Engineer: The target is the probable nicotinate-nucleotide adenylyltransferase from Porphyromonas macacae.

Its sequence is: MYFGSFNPLHIGHLAIANYLAVQNGIDEVWFVLSPVNPWKDLKEQLPFEFRASIINDAIKKDTRFRLCTIEAILPRPHYTVSSLRAISLMHPDTHFQLLIGGDNWAEIHKWHQYERLLAGFTVYIYPRRGYPVDTTLYGARPVYLENAPIMEISSTAIRNAVKNNIDLRHWIAGDYWEQLVTKLNNL

The starting minibinder is: MSPEERKAEAARMRRYIAIVSEVKRKLEKGLRDPLPGITAEEQIANAEALLATYRRRLNWLEN

Modelled complex:
Amino acid sequence: MYFGSFNPLHIGHLAIANYLAVQNGIDEVWFVLSPVNPWKDLKEQLPFEFRASIINDAIKKDTRFRLCTIEAILPRPHYTVSSLRAISLMHPDTHFQLLIGGDNWAEIHKWHQYERLLAGFTVYIYPRRGYPVDTTLYGARPVYLENAPIMEISSTAIRNAVKNNIDLRHWIAGDYWEQLVTKLNNL
Amino acid sequence: MSPEERKAEAARMRRYIAIVSEVKRKLEKGLRDPLPGITAEEQIANAEALLATYRRRLNWLEN
Repeated sequence: MYFGSFNPLHIGHLAIANYLAVQNGIDEVWFVLSPVNPWKDLKEQLPFEFRASIINDAIKKDTRFRLCTIEAILPRPHYTVSSLRAISLMHPDTHFQLLIGGDNWAEIHKWHQYERLLAGFTVYIYPRRGYPVDTTLYGARPVYLENAPIMEISSTAIRNAVKNNIDLRHWIAGDYWEQLVTKLNNL
Repeated sequence: MSPEERKAEAARMRRYIAIVSEVKRKLEKGLRDPLPGITAEEQIANAEALLATYRRRLNWLEN
């Protein structure tokens, strides 16, 4: 499972997910789309349905990828461990694992019930610039994807580019740049 | 929500209710191991909370 707001999805997300999808023991990669965070600046949050449609369009021809919108119908708060447990109850014959960046791994000890999370789910870690990964932390046995591409593309940089009339349409994996501009200008 | 969208979501809720109910039943009878990191009793409680949420949503969708 690859949790994120995907606000919007970009080619960096797809590159990391594709790298995971070709690893031994991985059958599918699920994009777990998080709903609108009520504590976040609404000016920066694209509509959930638009974010979902972008992901679906990007992955629709590749059966290795799946969109998961189950968090939108879960009770709050949406702690990662709680979402993983609920999704596992709803898909009882699927074995789920967690994909996170090196920046998340450095701070996973701050996550709700992180010890139980690490006991229940194998963690795959993709590299992030400036975040060396120590796999010996927390008494877990994560899988570090050290040869995965380091992606310097961010959703924030894309949204800022739109604000400044800078066209980054090749950072996104579909033909939705003009829709993105319209949605962001209407926030 | 369109009537078609409401019907589709209600069907989705019915499928999840059925799946989670069966998992809960197997946990109660010892026919299924819990997820690593939690007890069967904790997972049964999680299943009960999830079922309550989905049954309430189904009622809203159909009434």

All structures and binding outcomes here come from computation, not measurement.

What happens to the binder with arginine in place of Glu42 and glutamate in place of Ala47?

Analyst: The variant is predicted to bind far worse. In the starting design's second helix, Glu42 forms a salt bridge with target Arg116, and Ala47 rests against target Leu89. The variant has no reliable placement on the target. Plausibly, arginine repels Arg116 and glutamate brings charge against a hydrophobic side chain, but their effects cannot be separated.

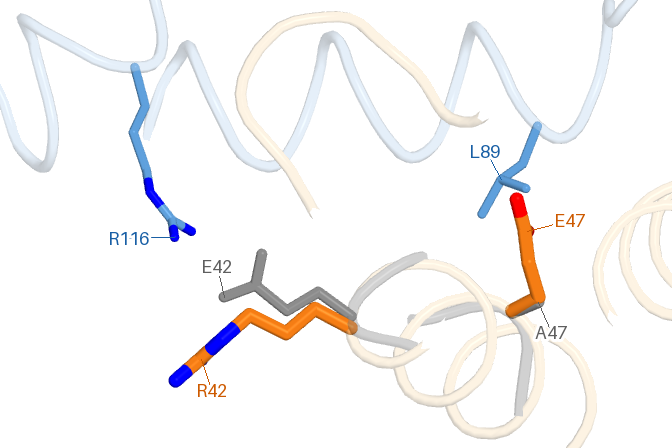
Arginine in place of Glu42 and glutamate in place of Ala47, overlaid on the earlier pose, with old side chains gray, new ones orange, and target Leu89 and Arg116 blue. Each close-up shows one of several predicted models, with close polar atoms joined by dashes; the discussion ignores those that don't recur across predictions.

Engineer: What about valine in place of Tyr16, with methionine in place of Leu35?

Analyst: That ranks far below the starting design. Tyr16, in the first helix, lies against target Ile70, Ile73 and Met90, while Leu35, in the loop, meets target Arg85 and Ser88. The new contacts are too uncertain to describe. Valine may be too short to cover the ring's patch, though either edit could be responsible.

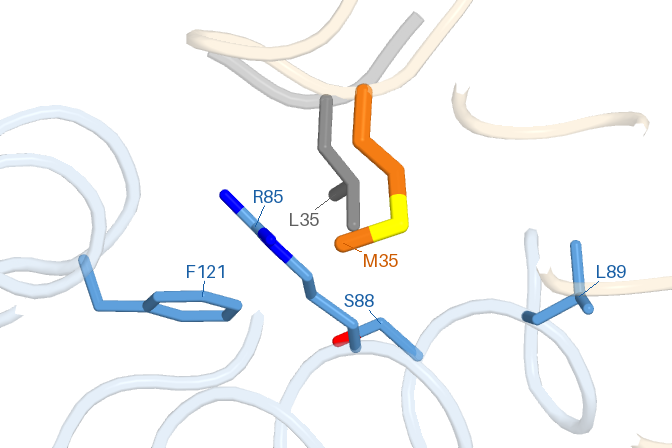
Methionine in place of Leu35, with target Arg85, Ser88, Leu89 and Phe121.

Engineer: And tryptophan in place of Val20, with glutamine in place of Asn46?

Analyst: The pair is computed to be strongly unfavorable, so the starting design stays. Binder Val20 nestles against target Leu89 and Met90, whereas Asn46 only grazes target Arg85 and Leu89. No dependable bound arrangement emerges. Tryptophan may overfill the space that valine occupies, but this variant does not isolate it.

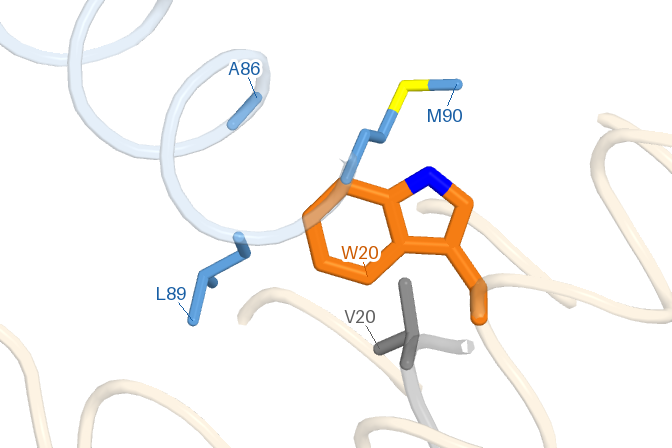
Tryptophan in place of Val20, with target Ala86, Leu89 and Met90.

Engineer: How does aspartate in place of Asn46 fare?

Analyst: It is predicted to be helpful, and the variant becomes the best design so far. Where asparagine hardly reaches the target from the second helix, aspartate forms a salt bridge with target Arg85. The two side chains are nearly the same size, so the gain probably comes from the complementary charge.

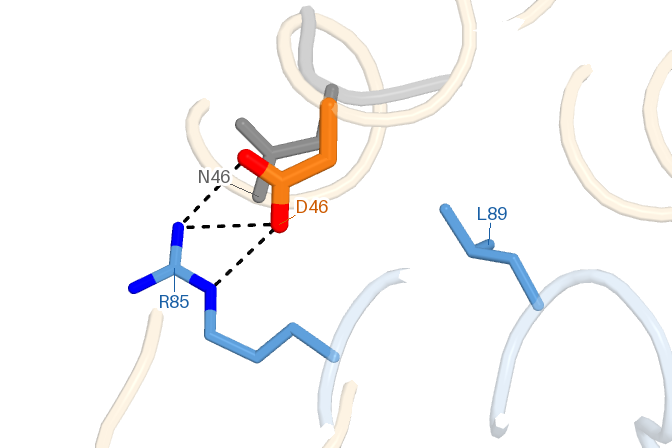
Aspartate in place of Asn46, with target Arg85 and Leu89.

Engineer: Keeping Asp46, what does leucine in place of Arg12 do?

Analyst: It is predicted to be harmless, ranking about level with the best design so far, and is not kept. Arg12, in the first helix, hydrogen-bonds to target Thr69, while leucine finds no lasting contact. That bond apparently contributes little, perhaps because water can replace it.

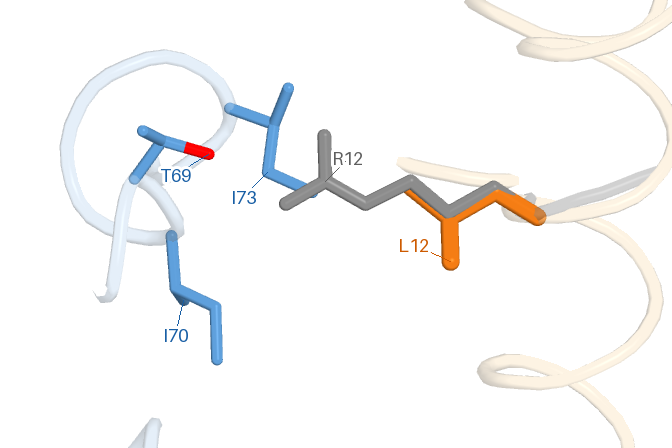
Leucine in place of Arg12, with target Thr69, Ile70 and Ile73.

Engineer: What about leucine in place of Ile19?

Analyst: It ranks far lower and is dropped. Ile19, in the first helix, fits against target Met90 and Pro92, but leucine only brushes Met90. A new salt bridge from binder Arg32 to target Asp93 does not compensate. Leucine has the same volume but branches farther from the backbone, which suggests that this spot is sensitive to shape.

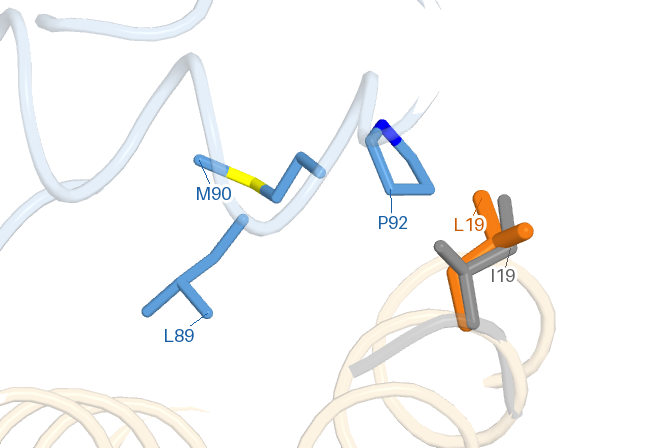
Leucine in place of Ile19, with target Leu89, Met90 and Pro92.

Engineer: And lysine in place of Val20, together with isoleucine in place of Val23?

Analyst: The variant is far inferior by the score. Both valines, in the first helix, touch target Leu89, with Val20 also meeting target Met90 and Val23 target Pro92. The variant cannot be placed with confidence. Burying lysine's charge would likely be costly, and isoleucine may add crowding.

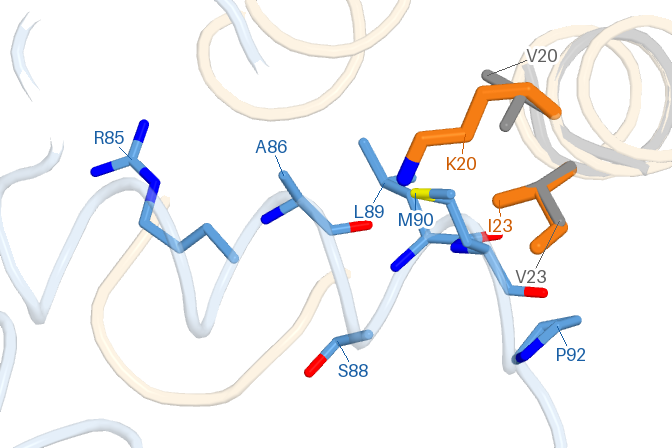
Lysine in place of Val20 and isoleucine in place of Val23, overlaid on the earlier pose, with target residues including Leu89, Met90 and Pro92.

Engineer: What comes of isoleucine in place of Leu35?

Analyst: It is computed to be neutral, so leucine stays. Leucine contacts target Arg85 and Ser88, while isoleucine contacts target Arg85, Gly120 and Phe121. Binder Pro36 gains packing and a backbone hydrogen bond with target Gly120, and binder Ile38 reaches target Arg116. The contacts do not explain why these additions bring no benefit.

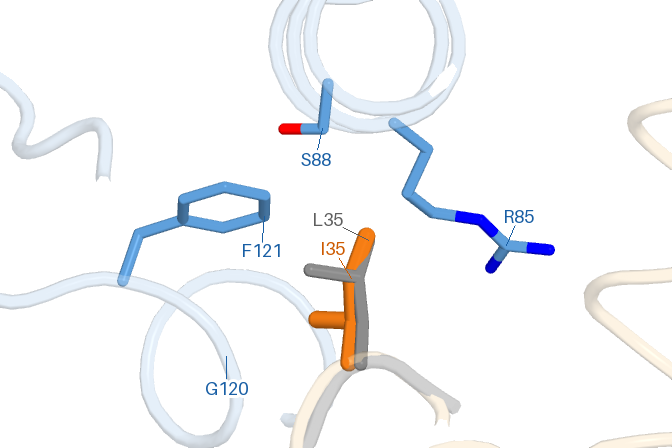
Isoleucine in place of Leu35, with target Arg85, Ser88, Gly120 and Phe121.

Engineer: How about isoleucine in place of Asp46?

Analyst: That is predicted to be harmful, and aspartate stays. Isoleucine leans on target Arg85 and Leu89 but gives up the salt bridge, and binder Val20 loses its contact with Leu89. Hydrophobic packing seems a poor substitute for charge pairing here.

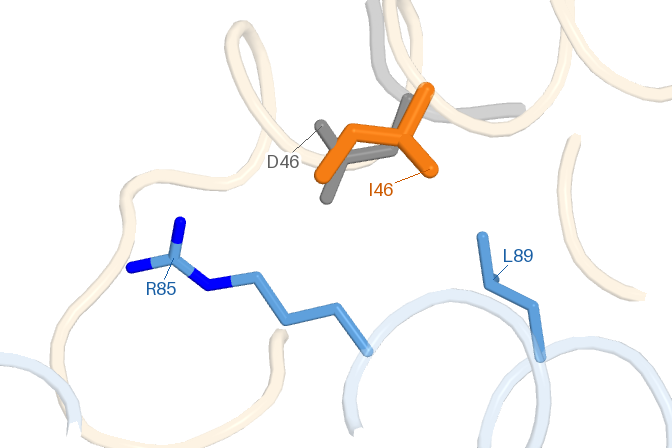
Isoleucine in place of Asp46, with target Arg85 and Leu89.

Engineer: What about isoleucine in place of Met13, with tyrosine in place of Arg57?

Analyst: This variant ranks higher and becomes the best design so far. The edited positions do not explain it: Met13 sits against target Ile73, which isoleucine only skims, and position 57 grazes Ile73 before and after. Elsewhere, binder Tyr16 gains packing and a hydrogen bond with target His91, and binder Leu35 reaches target Phe121. The binder may settle differently, but neither edit can be credited alone.

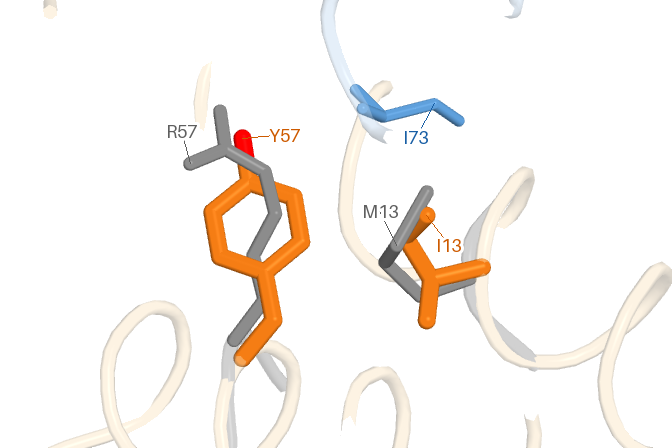
Isoleucine in place of Met13 and tyrosine in place of Arg57, with target Ile73.

Engineer: With Ile13, Asp46 and Tyr57 carried forward, what does threonine in place of Gln43 do?

Analyst: It is computed to be unfavorable and is discarded. Gln43, in the second helix, lies against target Leu89, which the shorter threonine scarcely reaches. The binder also loses the contacts of Tyr16 with target Ile73 and Val23 with Leu89, plus Arg32's hydrogen bond to the backbone of target Pro92. Binder Leu35, Pro36 and Tyr57 gain contacts, so the interface appears to shift into a poorer fit.

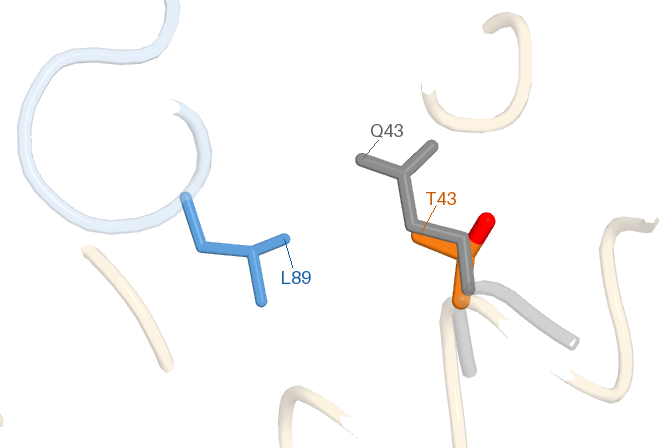
Threonine in place of Gln43, with target Leu89.

Engineer: And lysine in place of Arg12, with methionine in place of Asp46?

Analyst: The variant is predicted to bind much worse. Lysine loses the bond to target Thr69, and methionine trades the salt bridge for packing against target Arg85 and Leu89. Binder Tyr57 gains contact with target Ile73, but Tyr16 loses it, and Tyr54 loses a hydrogen bond to that residue's backbone. The earlier single edits point toward the missing salt bridge, although lysine may contribute.

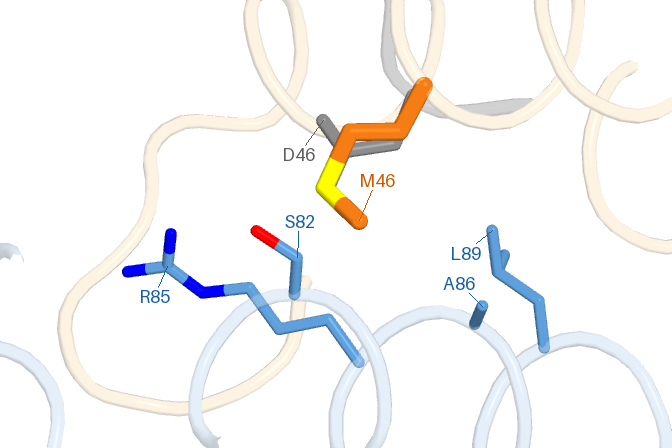
Methionine in place of Asp46, with target Ser82, Arg85, Ala86 and Leu89.

Engineer: What happens with phenylalanine in place of Tyr16?

Analyst: It is inferior by the score, so tyrosine stays. The ring still covers target Ile70, Ile73 and Met90, but loses both the hydrogen bond and the packing with target His91. Binder Arg12 and Tyr54 also lose their hydrogen bonds, and Leu35 leaves target Phe121. Only a hydroxyl is removed, which suggests that it helps position the wider interface.

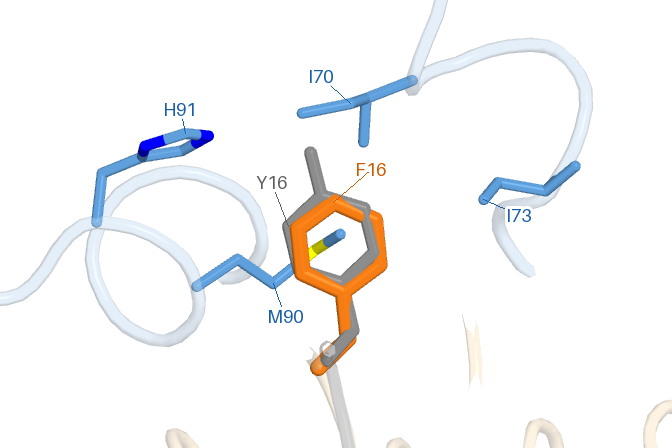
Phenylalanine in place of Tyr16, with target Ile70, Ile73, Met90 and His91.

Engineer: How about alanine in place of Arg12 and arginine in place of Ile13?

Analyst: Together they rank lower than the best design so far. Alanine cannot keep the bond to target Thr69, although the new arginine meets target Ile73 more fully than isoleucine does. Binder Leu35 loses target Phe121, and Tyr54 loses its bond to the Ile73 backbone. Since Arg12 looks dispensable in the earlier design, these indirect losses may matter more.

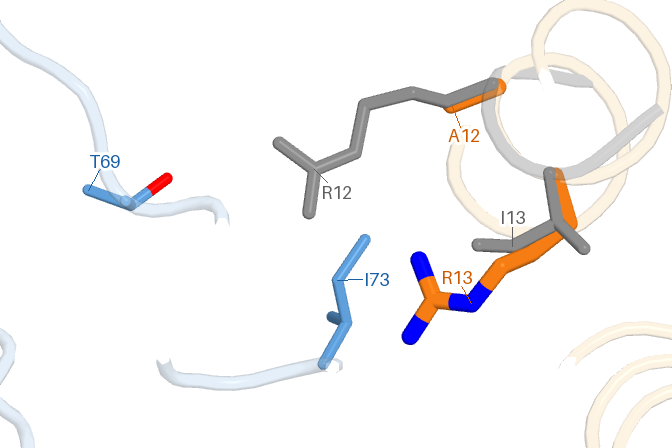
Alanine in place of Arg12 and arginine in place of Ile13, with target Thr69 and Ile73.

Engineer: What about leucine in place of Gly37, with isoleucine in place of Ala47?

Analyst: That is predicted to be very harmful. In the binder's loop, the backbone of Gly37 hydrogen-bonds to target Arg116, while Ala47 sits against target Leu89. The variant yields no trustworthy complex. Leucine might disfavor a backbone turn that glycine allows, or isoleucine might crowd Leu89.

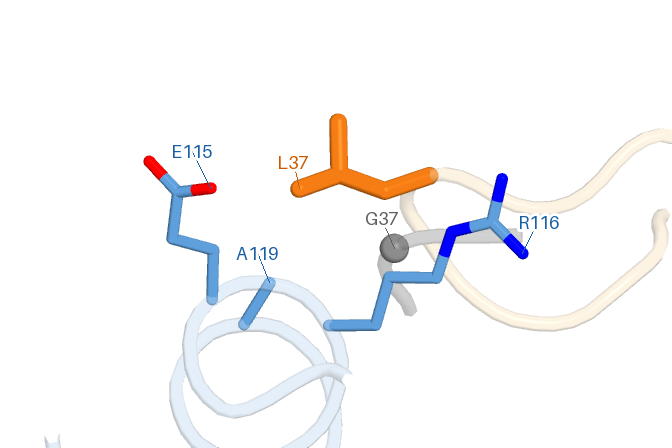
Leucine in place of Gly37, with target Glu115, Arg116 and Ala119.

Engineer: And methionine in place of Tyr16, with serine in place of Pro36?

Analyst: The variant ranks far lower. Of tyrosine's partners on the target, methionine retains only Met90, losing Ile70, Ile73 and His91. In the loop, Pro36 only brushes target Ala119 and Gly120, whereas serine hydrogen-bonds to the Ala119 backbone. Other contacts shift too. Losing the ring probably outweighs that bond, though removing proline could also loosen the loop.

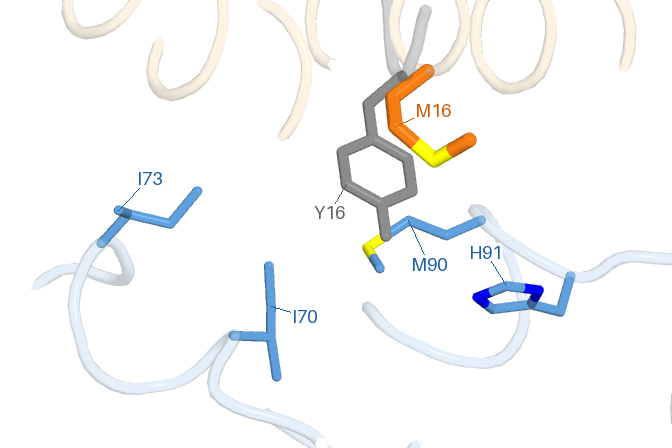
Methionine in place of Tyr16, with target Ile70, Ile73, Met90 and His91.

Engineer: Which design ranks highest overall?

Analyst: The one with isoleucine in place of Met13, aspartate in place of Asn46 and tyrosine in place of Arg57. It is predicted to bind far better than the start, and its interface is modelled with confidence.

Its sequence is: MSPEERKAEAARIRRYIAIVSEVKRKLEKGLRDPLPGITAEEQIADAEALLATYRRYLNWLEN

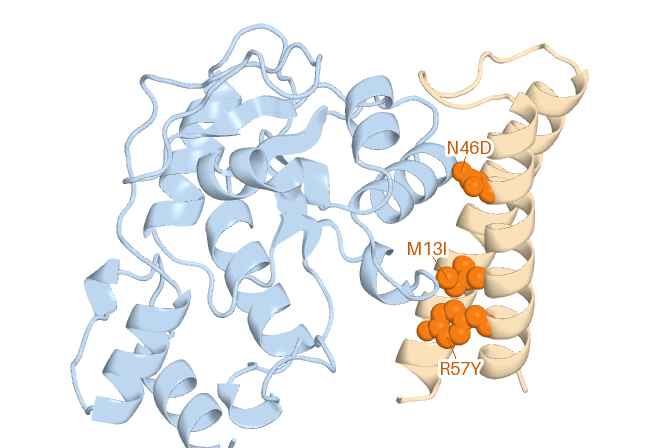
The final complex, with the target pale blue, the binder pale orange, and side chains that differ from the start as orange spheres.

Engineer: What does this target want from a binder?

Analyst: The predictions favor a closely fitted hydrophobic surface over target Ile73, Leu89, Met90 and Pro92. On the binder, that means tyrosine at 16, with its hydroxyl reaching target His91, isoleucine at 19, compact valines at 20 and 23, glutamine's reach at 43 and a small alanine at 47. The evidence for 20, 23 and 47 comes only from paired edits. Binder Leu50 and Tyr54 complete this surface, though no variant tests them.

Around it, the predictions favor negative charges facing the target's arginines: binder Asp46 for Arg85 and, less certainly, Glu42 for Arg116. Binder Ile13 and Tyr57 are favored as a pair, while position 12 tolerates leucine and position 35 isoleucine.

They argue against hydrophobic replacements for Asp46, and probably against added bulk or charge beside target Leu89. Even conservative edits at binder positions 16 and 19 are predicted to weaken binding.